User: What is the target, and where does the binder sit?

Reply: The target is a ferredoxin family protein from Nitrososphaerota, possibly a single domain of it. The site spans short helical stretches and their neighboring loops.

User: Here is the target: MSPPSVSSSPSTSQTALTQPTAEQTAPAASPGGQTTISLTGTGANYSKIEGPIDPEFKSKRQITGMYQGIKVWGPVDPPGQLGIWGTEVTVDFDICVADGACIEACPVNVFEWLDTPGHPASEKKPFMIREKDCIFCMACENVCPPQCVKIFQKN

And here is the starting design, a helical minibinder of 67 residues: PEERYRRYRRFRRLIKKVIEIIKELVKENGNGVTEEDVRKFLKKLGINDPMAIRMAIKLMYYYKRRS

Structure prediction before any mutation:
């Protein structure tokens, strides 16, 4: 009698993680950049709307998708849970209340509004589409009332 | 909660002020503006916040590249 005859899930293999080469070819943020996540769905799991953004989120979260070339750090269960977006210019979309201070303050226009209908904290988010143009001045991080913006500069 | 938002409103005003200051400084003086010039000018105006000074220097280099 074989004891652990598992009726295995339809999940083929955990080693079938996304292709290992994607990180080398992660495109610059652009409208034509890679997109693997949807902003719509039936997700209603929304458990946190207070800041600040976890400054250590990169060690705790997985990159679960891309949106127009911008990395998205999970978990993602749209529309109510969108995760943390960006690499150097990061915004926790589940904290953001669409104050707009970051967009107003950015001297190089990193951000554009992105519609996020159905998100309980706000129905638009500051999308860092021109992240590569950031000059690391820290204006956006310092003006954000819920502190959902974090700038990562390696020096 | 009112003190927290008062602080952020103060930062917002400071940032807008610094942007205009550095834009004008570079416009008036061109590529001759240095980090030391920015530091001295901000100190003279009573702007001593380290983050505001950092931002001002990064803005100086940004506006110099565009002029």
């Amino acid at each position: 009698m074989s004891p652990p005859s598992v009726s295995s899930s339809p999940s083929t293999s955990q080693t079938a993680l996304t292709q290992p080469t994607a990180e080398q070819t992660a495109p610059a943020a652009s409208p034509g950049g890679q997109t693997t996540i949807s902003l719509t769905g039936t997700g209603a799991n929304y458990s946190k709307i207070e800041g600040p953004i976890d400054p250590e989120f990169k060690s705790k979260r997985q990159i679960t998708g891309m949106y127009q070339g911008i990395k998205v750090w999970g978990p993602v269960d749209p529309p109510g849970q969108l995760g943390i977006w960006g690499t150097e210019v990061t915004v926790d979309f589940d904290i953001c209340v669409a104050d707009g201070a970051c967009i107003e303050a950015c001297p190089v226009n990193v951000f554009e509004w992105l519609d996020t209908p159905g998100h309980p904290a706000s129905e638009k988010k500051p999308f860092m589409i021109r992240e590569k143009d950031c000059i690391f001045c820290m204006a956006c991080e310092n003006v954000c009332p819920p502190q959902c913006v974090k700038i990562f500069q390696k020096n | 909660p009112e003190e927290r938002y008062r602080r952020y409103r103060r930062f917002r005003r400071l940032i807008k002020k610094v942007i205009e200051i550095i834009k004008e400084l570079v416009k008036e003086n061109g590529n001759g503006v240095t980090e030391e010039d920015v530091r001295k000018f901000l100190k003279k105006l009573g702007i001593n916040d380290p983050m505001a000074i950092r931002m001002a220097i990064k803005l100086m280099y940004y506006y110099k590249r565009r002029s």

How are edits judged?

Reply: Each step is compared with the template, meaning the best design so far. All structures and binding outcomes here are computed predictions, with no measurement behind them.

User: The first step is R39I, in binder helix 2, where Arg39 has no steady contact with the target. What happens?

Reply: Predicted binding is essentially unchanged, so the starting design remains the template. Isoleucine makes no lasting contact either, which probably explains the indifference.

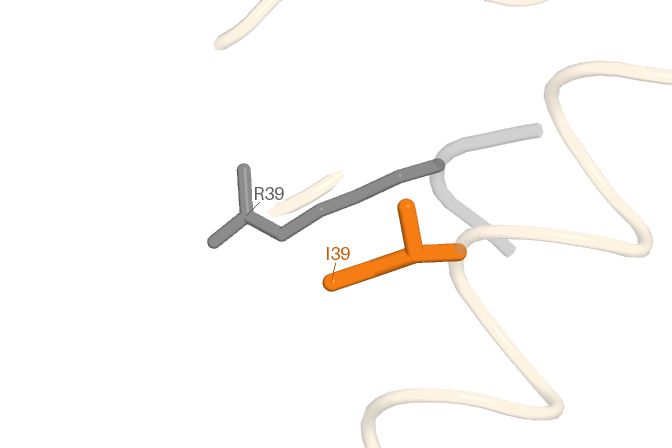
R39I, with the old side chain gray and the new one orange; target residues, blue in close-ups, are too distant to appear here. Only one of the repeated predictions is pictured each time, with dashes for its possible hydrogen bonds; a bond that most other predictions lack is treated as absent in the text.

User: What about K58R? In helix 3, Lys58 lies against target Ile135, Phe136 and Cys137.

Reply: The predicted effect is neutral, and lysine stays. Arginine keeps those neighbors and adds a hydrogen bond to the backbone of Phe136. Either long, positive side chain seems to serve.

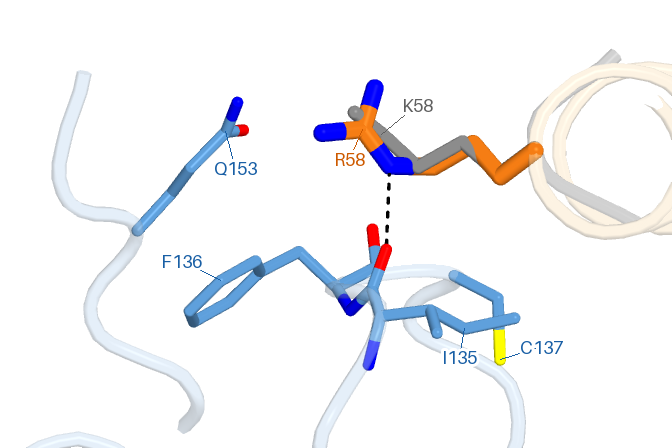
K58R beside target Ile135, Phe136, Cys137 and Gln153.

User: And R4I with Y8N, in helix 1? Arg4 grazes target Pro145, Pro146 and Gln147, while Tyr8 rests on Pro145.

Reply: The pair is level with the template by the score and is not kept. Ile4 settles on Pro145, while Asn8 meets target Val143 and hydrogen bonds to its backbone. These contacts may offset the loss of the ring.

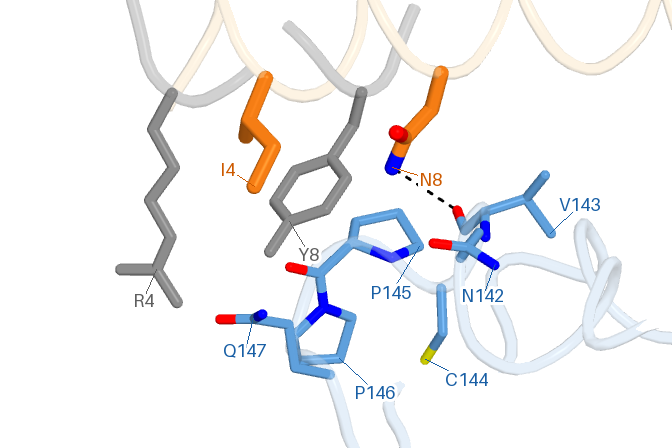
R4I and Y8N near target Val143, Pro145, Pro146 and Gln147.

User: Binder Tyr62, in helix 3, touches target Val108 and Ile135. What does Y62F do?

Reply: It is predicted to leave binding about the same, so tyrosine stays. Phenylalanine covers the same nonpolar residues, suggesting that the hydroxyl adds little. Elsewhere, binder Met51 gains contact with target Asn142.

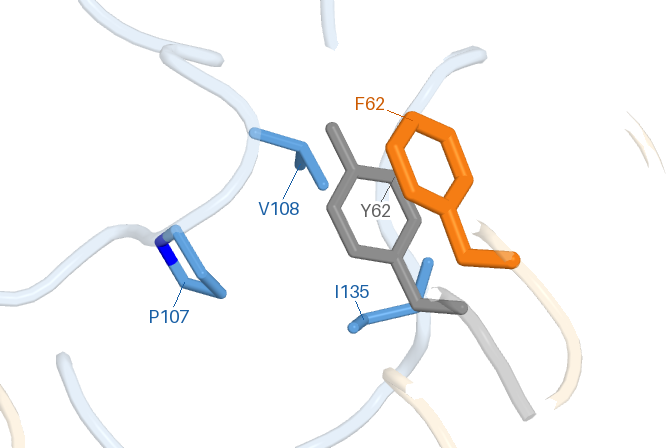
Y62F beside target Pro107, Val108 and Ile135.

User: Nearby, binder Leu59 sits against target Pro107 and Ile135. How does L59Q fare?

Reply: It is predicted to weaken binding and is dropped. The variant cannot be placed reliably on the target, so its contacts are unknown. A polar amide is probably a poor match for these two hydrocarbon side chains.

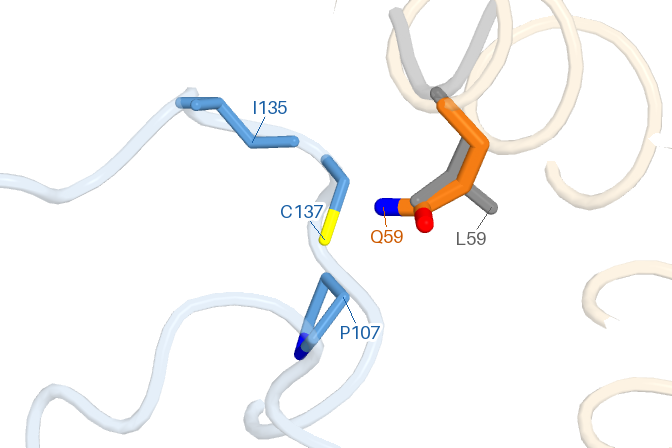
L59Q, laid onto the earlier design's pose, with target Pro107, Ile135 and Cys137.

User: What about R12V? In helix 1, Arg12 forms salt bridges with target Asp99 and Glu104 and touches Ala101.

Reply: The predicted effect is positive, and this becomes the template. Val12 nestles against target Ala101, Glu104 and Val143, while binder Arg54 loses its packing against target Met138. Exposed salt bridges often yield little because the charges must give up water, so compact nonpolar packing may be worth more here.

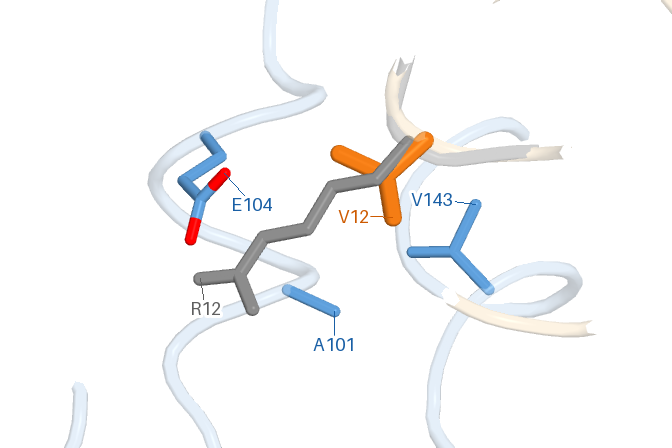
R12V, with the old binder laid onto the new pose, near target Ala101, Glu104 and Val143.

User: One turn along, binder Ile15 contacts target Ala105. What comes of I15K?

Reply: It is superior by the score and is carried forward. Lys15 still touches Ala105 and hydrogen bonds to the backbone of target Glu104. The binder also shifts: its Arg4 settles on Pro145, its Tyr8 moves from Pro145 to Ala101 and Glu104, and its Val12 leaves Ala101 and Val143. Lysine's nonpolar stem and polar tip may suit this spot, though the shift could contribute too.

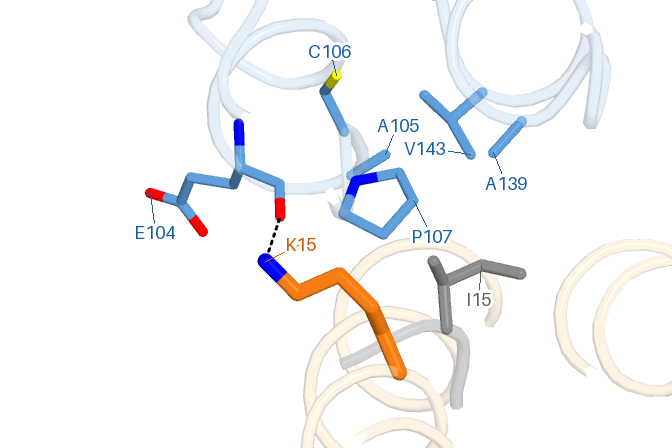
I15K beside target Glu104, Ala105, Cys106 and Pro107.

User: Suppose L59W and Y62E come together. Leu59 touches target Pro107 and Ile135, and Tyr62 touches Val108 and Ile135.

Reply: They are predicted to weaken binding greatly, and the template stands. No dependable bound arrangement emerges. Tryptophan may be too bulky, and glutamate puts charge against a nonpolar patch, but their effects cannot be separated.

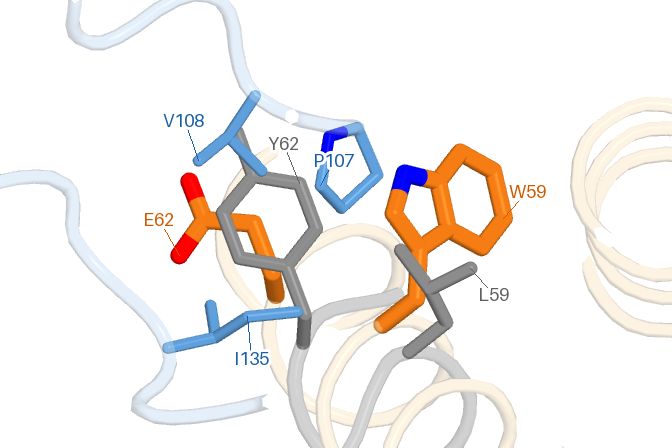
L59W and Y62E with target Pro107, Val108 and Ile135.

User: How about R4A with Y8Q? Arg4 rests on target Pro145, while Tyr8 lies against Ala101 and Glu104, hydrogen bonding to the latter.

Reply: By the score it is a tie, and neither edit is kept. Ala4 has no lasting contact, and Gln8 touches target Ala101 and Val143. The lost interactions may be modest, or balanced by the new packing.

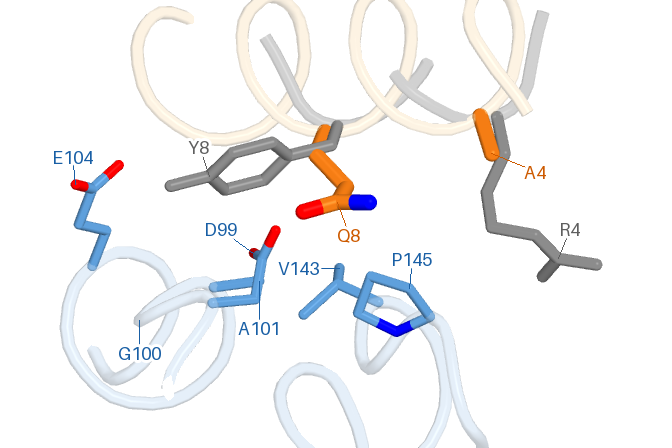
R4A and Y8Q near target Ala101, Glu104, Val143 and Pro145.

User: In this template, Lys58 leans on target Ile135. What does K58N do?

Reply: The predicted effect is negative, so lysine remains. Asn58 still touches Ile135 and even hydrogen bonds to its backbone. Since arginine is tolerated here, length or positive charge probably counts for more than an added hydrogen bond.

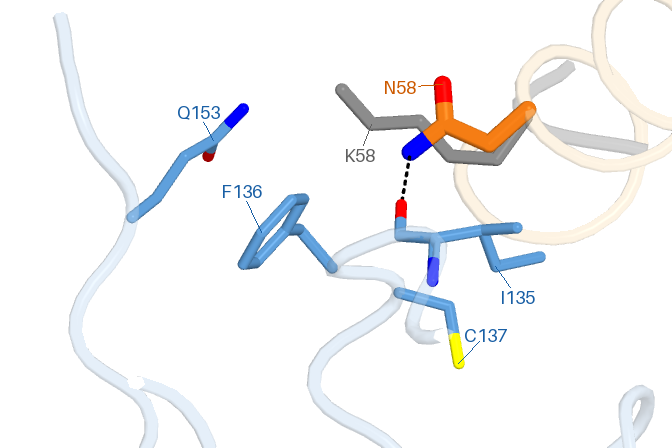
K58N beside target Ile135, Phe136 and Cys137.

User: And R4T, where Arg4 meets target Pro145?

Reply: Predicted binding hardly moves, and the template is unchanged. Thr4 keeps the Pro145 contact, and binder Met51 picks up target Ala139. Touching this proline apparently requires neither length nor charge.

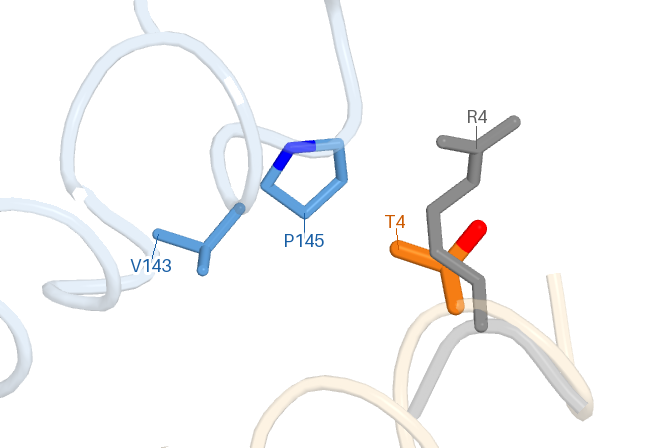
R4T near target Val143 and Pro145.

User: What of M51R with R54V, in helix 3? Met51 contacts target Met138 and Asn142. Arg54 lies along Cys137 and Met138, with hydrogen bonds to Gln153 and the Phe136 backbone.

Reply: This pair is far inferior by the score and is discarded. Arg51 only brushes Asn142 and Val54 has no stable contact, although binder Lys58 gains a hydrogen bond to the Phe136 backbone. Losing the grip around Met138 is a plausible cause, but neither edit can be blamed alone.

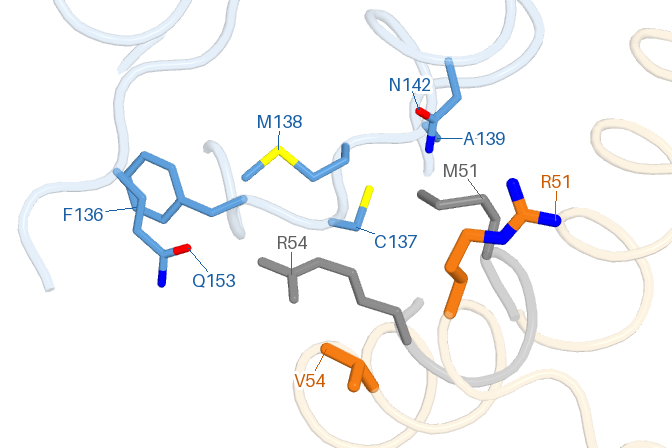
M51R and R54V with target Phe136, Cys137, Met138, Asn142 and Gln153.

User: Back in helix 1, Phe11 covers target Ala105 and Ala139. What happens with F11R?

Reply: The predicted effect is strongly negative, and the edit is dropped. The binder's placement becomes uncertain. Two alanine side chains offer nothing to balance a charge, so burying arginine there is probably costly.

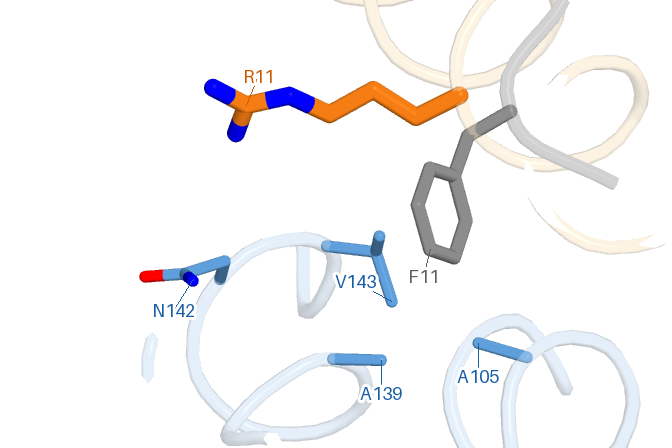
F11R beside target Ala105, Ala139, Asn142 and Val143.

User: Consider Y8W with K64L. Tyr8 touches target Ala101 and Glu104, with a hydrogen bond to Glu104, while Lys64 in helix 3 has no steady target partner.

Reply: Together they are predicted to strengthen binding, and both enter the template. Trp8 keeps the hydrogen bond and spreads over target Asp99, Gly100, Ala101, Glu104 and Pro145, while Leu64 stays off the interface. The broader ring is the likelier explanation, though no variant isolates it.

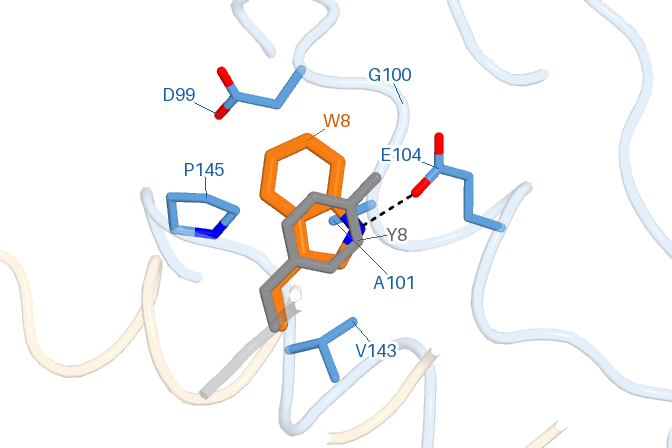
Y8W with target Asp99, Gly100, Ala101, Glu104 and Pro145.

User: Binder Met55, in helix 3, lies against target Pro107 and Cys137. How does M55G do?

Reply: It is far inferior by the score, so methionine stays. There is no trustworthy model of this complex. Glycine removes the side chain's packing and may also loosen the helix.

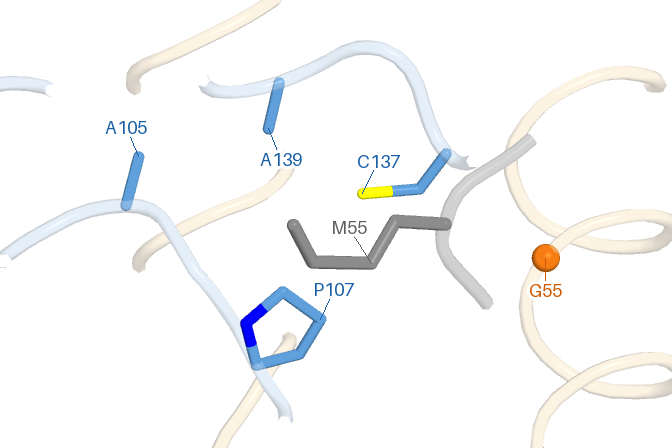
M55G near target Ala105, Pro107, Cys137 and Ala139.

User: And M55I, replacing that same contact with Pro107 and Cys137?

Reply: This too is predicted to weaken binding sharply and is not kept. Ile55 touches Cys137 but misses Pro107. Binder Lys15 gains Pro107, yet Arg4 loses target Pro145, and Trp8 loses target Asp99 and its hydrogen bond to Glu104. Being nonpolar seems insufficient: both edits at 55 point to a need for methionine's flexible reach.

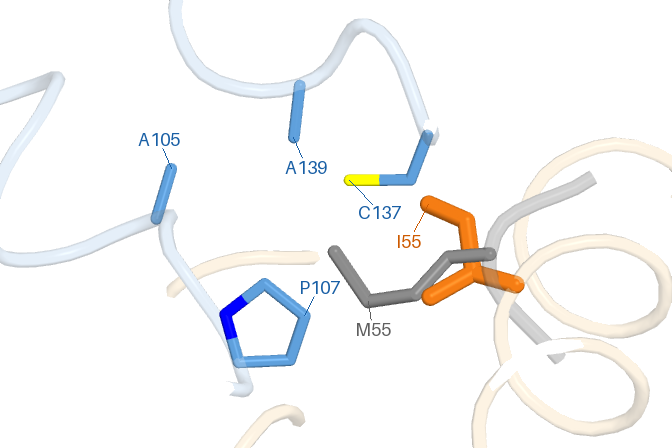
M55I near target Ala105, Pro107, Cys137 and Ala139.

User: What about R4S with R39I? Arg4 now touches target Pro145 and Gln147, hydrogen bonding to the latter, and Arg39 still lacks a steady contact.

Reply: The predicted effect is negligible, and both arginines stay. Ser4 just skims Pro145, Ile39 finds no partner, and binder Lys15 gains target Pro107. Both edited positions again appear permissive.

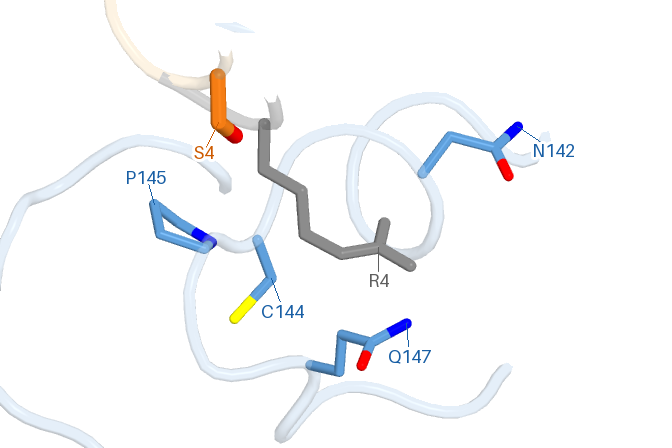
R4S beside target Asn142, Cys144, Pro145 and Gln147.

User: And F11I with N48T? Phe11 contacts target Ala105, Ala139 and Val143, while Asn48, in a binder loop, has no regular target contact.

Reply: The pair is superior by the score and becomes the template. Ile11 touches only Val143, Thr48 makes no steady contact, and binder Lys15 gains target Pro107. The contacts do not clearly explain the gain. A smaller nonpolar residue might seat the helix better, or the loop edit might help.

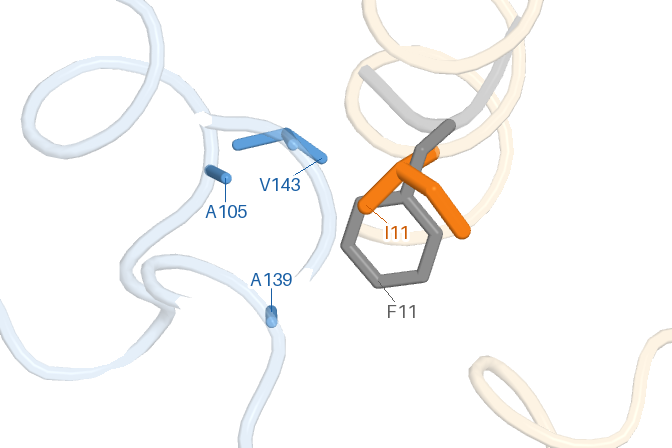
F11I with target Ala105, Ala139 and Val143.

User: Which design is best overall?

Reply: The one carrying Y8W, F11I, R12V, I15K, N48T and K64L. It is far superior to the start by the score, and its interface is predicted with confidence.

Its sequence is: PEERYRRWRRIVRLKKKVIEIIKELVKENGNGVTEEDVRKFLKKLGITDPMAIRMAIKLMYYYLRRS

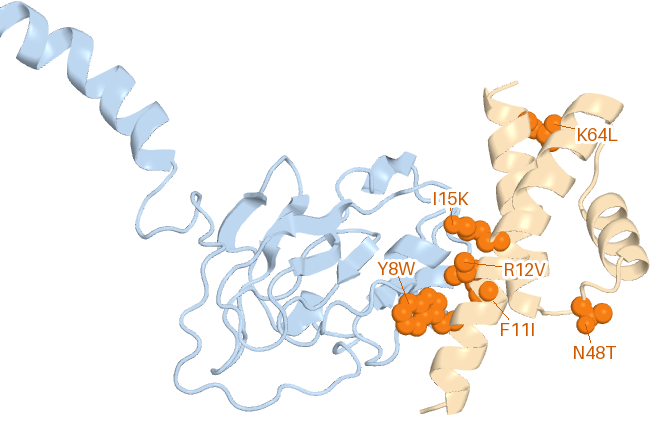
The whole final complex, with the target pale blue, the binder pale orange and side chains that differ from the start as orange spheres.

User: So what does this target want from a binder?

Reply: The predictions favor two helices offering mostly nonpolar packing, edged with hydrogen bonds. On binder helix 1, they favor compact valine at 12 beside target Glu104, even at the cost of salt bridges, and lysine at 15 reaching the Glu104 backbone. A broad ring at 8 over target Ala101 and Glu104 and a nonpolar residue at 11 against Val143 also fit, though tryptophan and isoleucine each arrive alongside another edit.

On helix 3, they favor methionine at 55 across target Pro107 and Cys137, with leucine at 59 and an aromatic ring at 62 around target Ile135. Position 58 suits a long, positive side chain, and binder Met51 and Arg54 are best kept together by target Met138. Binder positions 4 and 39 tolerate the edits tried.

The predictions argue against charge at 11, a polar amide at 59, shorter side chains at 55 or 58, and extra bulk at 59 combined with an acid at 62.